Biochemist: This site on an AMP-dependent synthetase/ligase domain-containing protein mixes acidic, basic and greasy side chains across a helix and neighbouring loops. How does a nanobody satisfy them all?

Target: MLIGDKRKFLSMLLTLKCACNAETMEPTDELSLEAVEYCQQLGSQATKVSDIIGGKDKEIYRSIQEGIDHVNSRAISNAQRIQKWAVLGRDFSIAGGELGPTMKLRRSVVLEMYHKEIESFYTE

Starting nanobody: QVQLQESGGGLVQAGGSLRLSCAAAGRTDSIARMGWFRQAPGKEREFVGTMLLLSGETYYADSVKGRFIISRDNAKNTVYLQMNSLKPEDTAVYYCAALARVGGGGIFTTYWGQGTQVTVSS

Structure prediction before any mutation:
């Protein structure tokens, strides 16, 4: 999710695709099969989101930063650059309310839940 | 840790009303949202509605919109589900759920109550 409306620069919240608990329909810490395969292609052996977040997985964090640097090379101004980002410890879901019934992101839910993390991007 | 206790379930006739309560205890300052799920026999647990505790904003499943209302009592860390115009298809075990911060960097987990039975007779 991209953040930056009326801010000095852009920031981003990223989620990794996770398996859902079949009983509760909540996302788990386990990466989806597709996400595990993607990590392996980048040289990571991660199978859980908790193995990656907080910079624990240097291969994944480097790959994300390289992608961001590529996008930023097209930025005309500082306001268009993604300067802060985080990988979240939980995937978005319908059951969690981050997604609507049609799988569309409810930005107001994410902005409230992650308010502390977002504001930390724009301090100092 | 967060502990959740549901109450208010029971038997009610179609067209009737019932109010469920969910009291939170423990590290209640860590809770970002509280909501309700339900599970009918032989079916998967389904979302009913949720409240974001900072703003008070609510979201509902289409099947309950206009009939169910979530409210809260901040002094008692309690969330309510007012169920109106009840139908037999609303019969289920109703679970309270709380999404709480459990670490830095936006790490959350879900805590569940034991559930309370709601039975709507025709």

Structural biologist: We can compare mutants, bearing in mind that every structure and outcome here is computed, not measured. Numbering runs sequentially along each chain, without an antibody scheme. Mutations are always in the nanobody, and each mutant is built on the current lead and compared with it.

Biochemist: How does Leu52→Arg, in CDR2, change affinity?

Structural biologist: It is predicted to lower it sharply. Leu52 rests against the target's helix at Val109 and Glu112, while the mutant has no reliable pose. Despite the nearby acid, this spot probably suits a compact hydrophobe better than a long, charged chain.

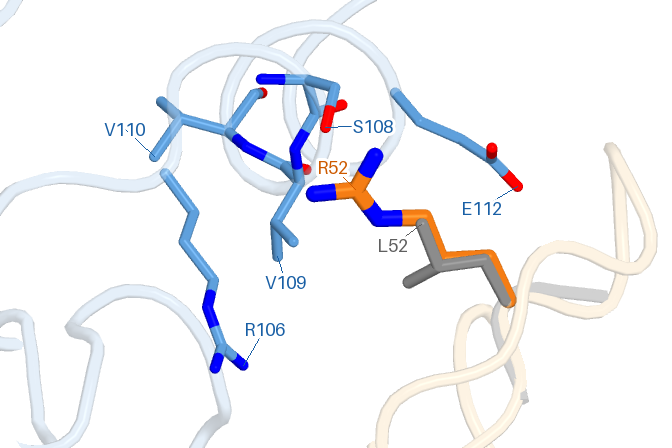
Leu52→Arg overlaid on the earlier pose near target Val109 and Glu112, with the old side chain gray, the new one orange and the target blue. Throughout, dashed lines are the polar contacts of just the one model drawn; a bond that most other predictions lack is treated as absent in the text.

Biochemist: Does Gly105→Pro, in CDR3, bind more tightly or more loosely?

Structural biologist: Neither, by prediction. Both residues only graze the target's Glu117. Neighbouring Gly106 gains a backbone hydrogen bond to target Gly89, to no clear benefit, so the starting design remains the lead.

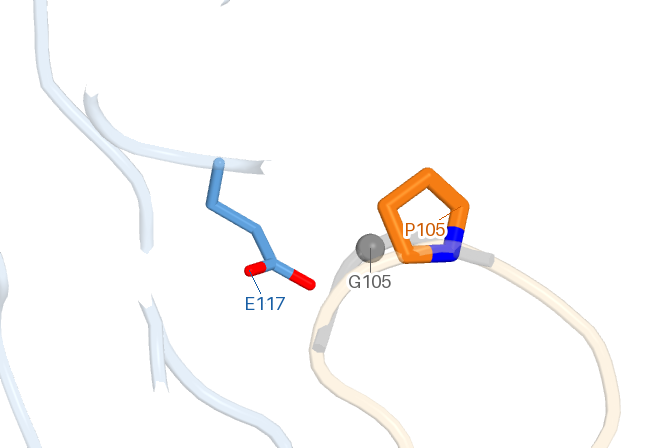
Gly105→Pro beside target Glu117.

Biochemist: What happens to binding with Arg33→Leu in CDR1 plus Thr109→Asp in CDR3?

Structural biologist: Predicted binding goes down. Arg33 lies near the like charge of target Arg90, but it also forms a salt bridge with Glu98, hydrogen-bonds to the Gly96 backbone and touches Met113. The nanobody's Thr109 has no steady contact. The mutant's placement is uncertain, and I can't divide the blame.

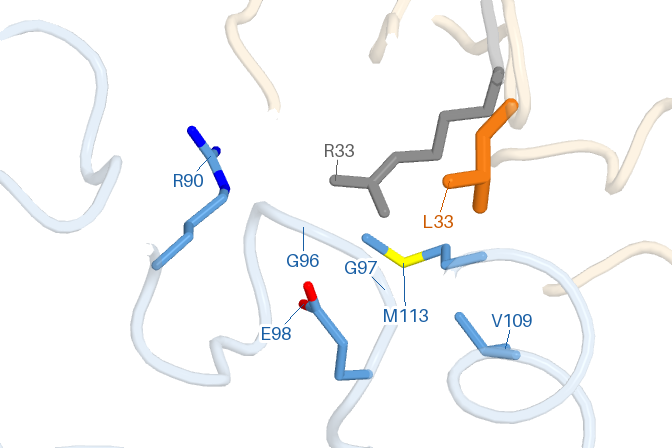
Arg33→Leu among target Arg90, Gly96, Glu98 and Met113.

Biochemist: What's the likely effect of Ser55→Tyr, in CDR2?

Structural biologist: A large predicted loss, with no dependable pose. Ser55 hydrogen-bonds to the target's Glu112 through both backbone and side chain. Tyrosine keeps a hydroxyl, but presumably holds it too far out.

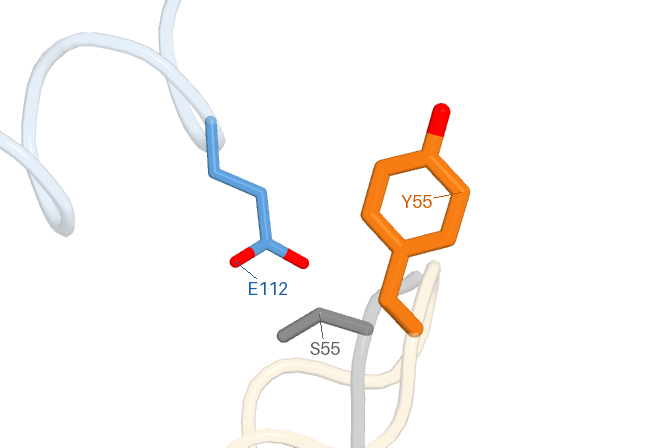
Ser55→Tyr beside target Glu112.

Biochemist: Weaker or stronger with Ile107→Phe, in CDR3?

Structural biologist: Weaker, as modelled. Ile107 nestles against the target's Ile53. A flat, wider ring may fit there poorly, though the mutant's pose is too uncertain to show it.

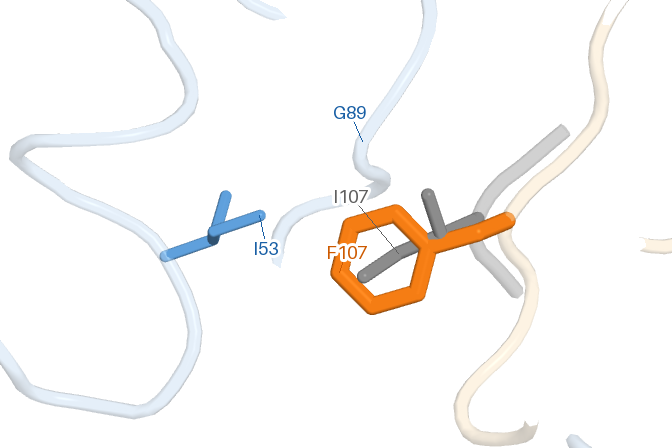
Ile107→Phe near target Ile53 and Gly89.

Biochemist: How do Thr50→Asp in CDR2 and Gly106→Pro in CDR3 change affinity?

Structural biologist: They are predicted to raise it, making this the current lead. Thr50 has no steady partner, whereas Asp50 forms a salt bridge with target Arg106. The nanobody's Pro106 trades glycine's backbone hydrogen bond to Glu117 for packing against it, and may stiffen the loop. Either could be responsible. Meanwhile, our Arg33 leaves the target's Arg90, Glu98 and Met113, adding contacts with Ala95 and Gly97.

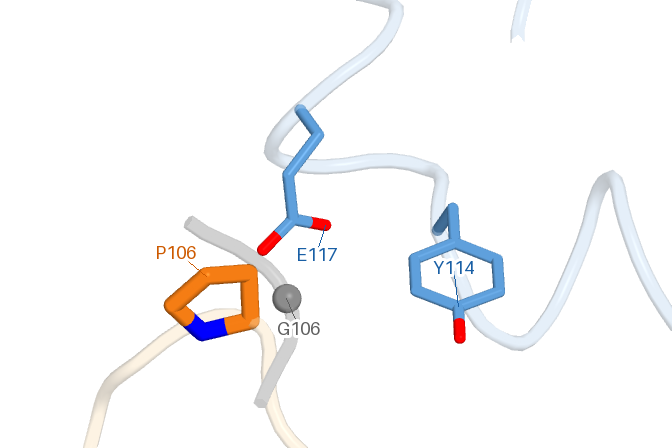
Gly106→Pro near target Tyr114 and Glu117.

Biochemist: Tighter or looser with Ser55→Gly and, in CDR3, Phe108→Arg?

Structural biologist: Far looser in the prediction, without a trustworthy pose. Glycine removes the hydroxyl that bonds to target Glu112, and arginine puts a charge where Phe108 lies against Met113 and Tyr114. Both are plausible causes.

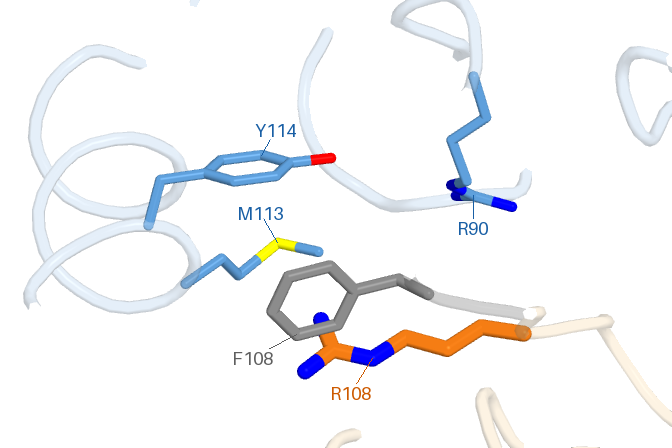
Phe108→Arg near target Arg90, Met113 and Tyr114.

Biochemist: What happens with Ser55→Asn?

Structural biologist: Predicted binding falls steeply, and again no pose is convincing. Asparagine can donate hydrogen bonds, but with a different reach and shape. Taking all the replacements together, I infer that target Glu112 needs a small hydroxyl placed just where serine puts it.

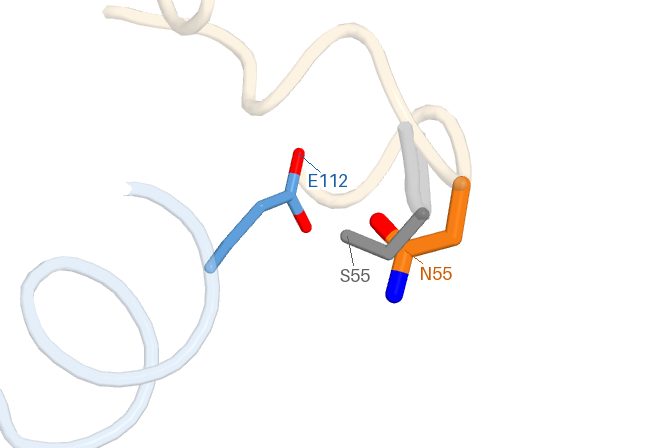
Ser55→Asn overlaid on the earlier pose beside target Glu112.

Biochemist: What's the likely effect of Arg33→Leu by itself?

Structural biologist: A predicted gain, and it becomes the current lead. Leucine keeps the packing against target Gly97 but gives up hydrogen bonds to the Ala95 and Gly96 backbones, so the contacts alone don't explain it. Arg33 has already lost its salt bridge in this background, and shedding an unpaired charge may help. The earlier mutant with this leucine had both another background and a second mutation.

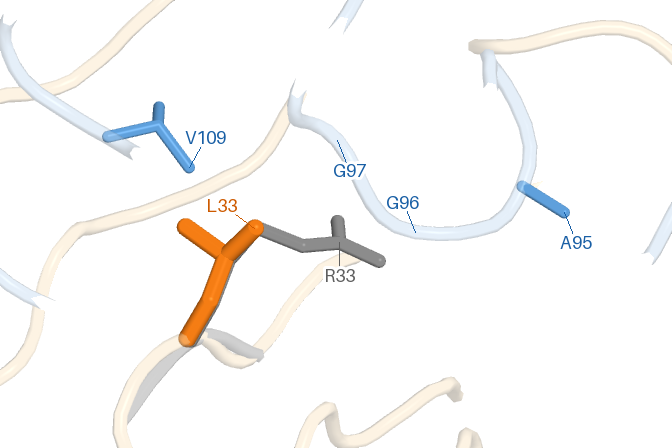
Arg33→Leu near target Ala95, Gly96 and Gly97.

Biochemist: Weaker or stronger with Leu99→Arg, in CDR3?

Structural biologist: Stronger, as computed, so we carry it forward. Like leucine, arginine lies against target Gly96 and Met113, but its tip also pairs with Glu98. Giving that acid a partner again probably helps. Our Pro106 also picks up contacts with the target's Leu88 and Gly89, although our Thr110 loses its hydrogen bond to Arg90.

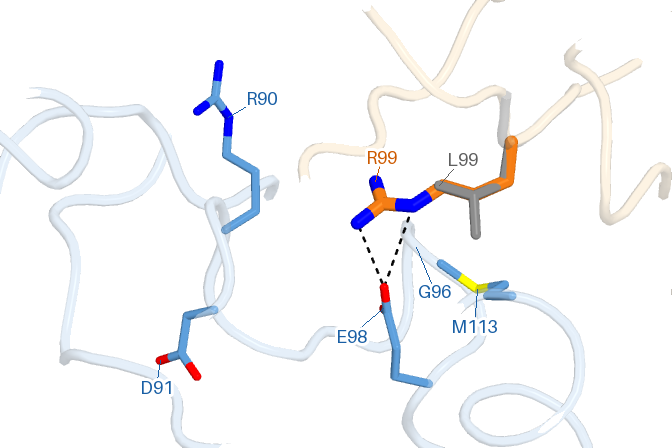
Leu99→Arg near target Gly96, Glu98 and Met113.

Biochemist: How does Phe108→Lys change affinity?

Structural biologist: The prediction is that it lowers it. The ring's packing with target Met113 and Tyr114 disappears, and lysine merely brushes Arg90, a like charge. Our Pro106 also lets go of Leu88 and Gly89, suggesting that the ring helps seat the whole loop.

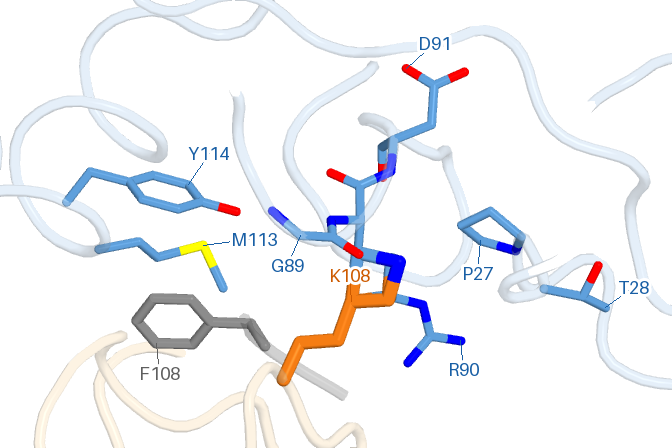
Phe108→Lys near target Arg90, Met113 and Tyr114.

Biochemist: Does Leu33→Gln with Phe108→Trp bind more tightly or more loosely?

Structural biologist: More loosely, as modelled. Glutamine, like leucine, only skims the target around Gly96 and Gly97. Tryptophan still meets Met113 and Tyr114, but our Arg99 loses Glu98 and Met113, bonding instead to the Ala95 and Gly96 backbones. The larger ring might displace it, though glutamine could also be responsible.

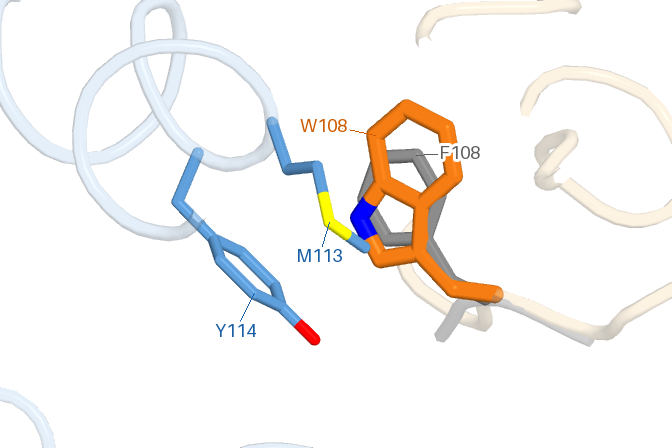
Phe108→Trp beside target Met113 and Tyr114.

Biochemist: What happens with Asp29→Ser, in CDR1?

Structural biologist: Predicted binding stays put. Neither residue makes steady contact with the target. Contacts shift elsewhere around the target's Glu26, including a salt bridge from our Arg99, but the lead is unchanged.

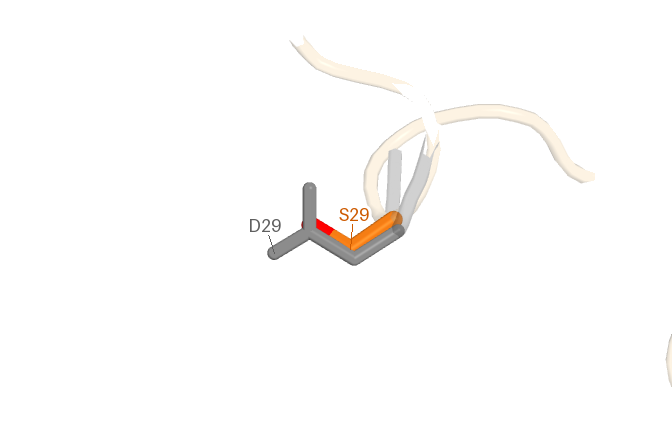
Asp29→Ser, with no target residue close enough to draw.

Biochemist: What's the likely effect of Leu54→Tyr and Tyr59→Phe, both in CDR2?

Structural biologist: No real change is predicted, so neither is kept. Tyr54 preserves the packing and backbone hydrogen bond with target Glu112, and Phe59 still lies against Pro101 and Arg106. The hydroxyl of Tyr59 looks dispensable, unless opposing effects cancel.

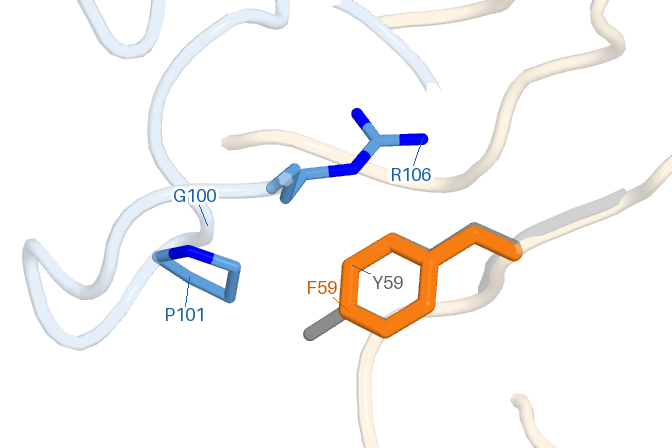
Tyr59→Phe near target Pro101 and Arg106.

Biochemist: Weaker or stronger with Gly104→Ser and Thr109→Asp, both in CDR3?

Structural biologist: Stronger by prediction, and both are kept. Ser104 retains glycine's backbone hydrogen bond to target Lys116. Asp109 forms a salt bridge with target Arg90, where threonine had no steady partner. Our Ile107 also gains contact with Arg90, and our Thr110 switches its hydrogen bond from Glu26 to the Ala95 backbone. The new charge pair is an appealing explanation, but no mutant isolates it.

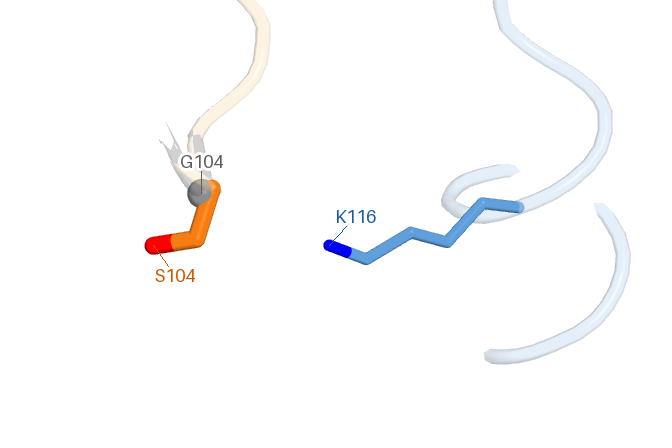
Gly104→Ser beside target Lys116.

Biochemist: Which design is best overall?

Structural biologist: That last mutant, which carries Arg33→Leu, Thr50→Asp, Leu99→Arg, Gly104→Ser, Gly106→Pro and Thr109→Asp. It is predicted to bind far better than the start, with a confidently modelled interface.

Final nanobody: QVQLQESGGGLVQAGGSLRLSCAAAGRTDSIALMGWFRQAPGKEREFVGDMLLLSGETYYADSVKGRFIISRDNAKNTVYLQMNSLKPEDTAVYYCAARARVGSGPIFDTYWGQGTQVTVSS

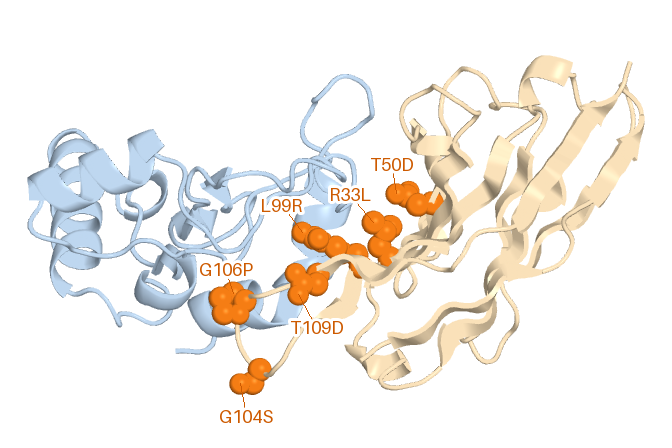
The final complex, with the target pale blue, the nanobody pale orange and side chains that differ from the start as orange spheres.

Biochemist: So what does this target want from a binder?

Structural biologist: The predictions favor closely fitting side chains along its helix: a compact hydrophobe at nanobody position 52 against Val109, serine at 55 for Glu112, and phenylalanine at 108 against Met113 and Tyr114. Beside these, isoleucine at 107 suits the target's Ile53.

They also favor complementary charges facing its loops: arginine at 99 for Glu98, and aspartates at 50 and 109 for target Arg106 and Arg90. The aspartates are less certain, since they arrive alongside our Pro106 and Ser104, respectively. Leucine is preferred at 33 once the arginine there has lost its acidic partner. Positions 29, 54, 59 and 105 appear more tolerant.

The changes they disfavor are a positive charge at 52 or 108, phenylalanine at 107, and replacing Ser55.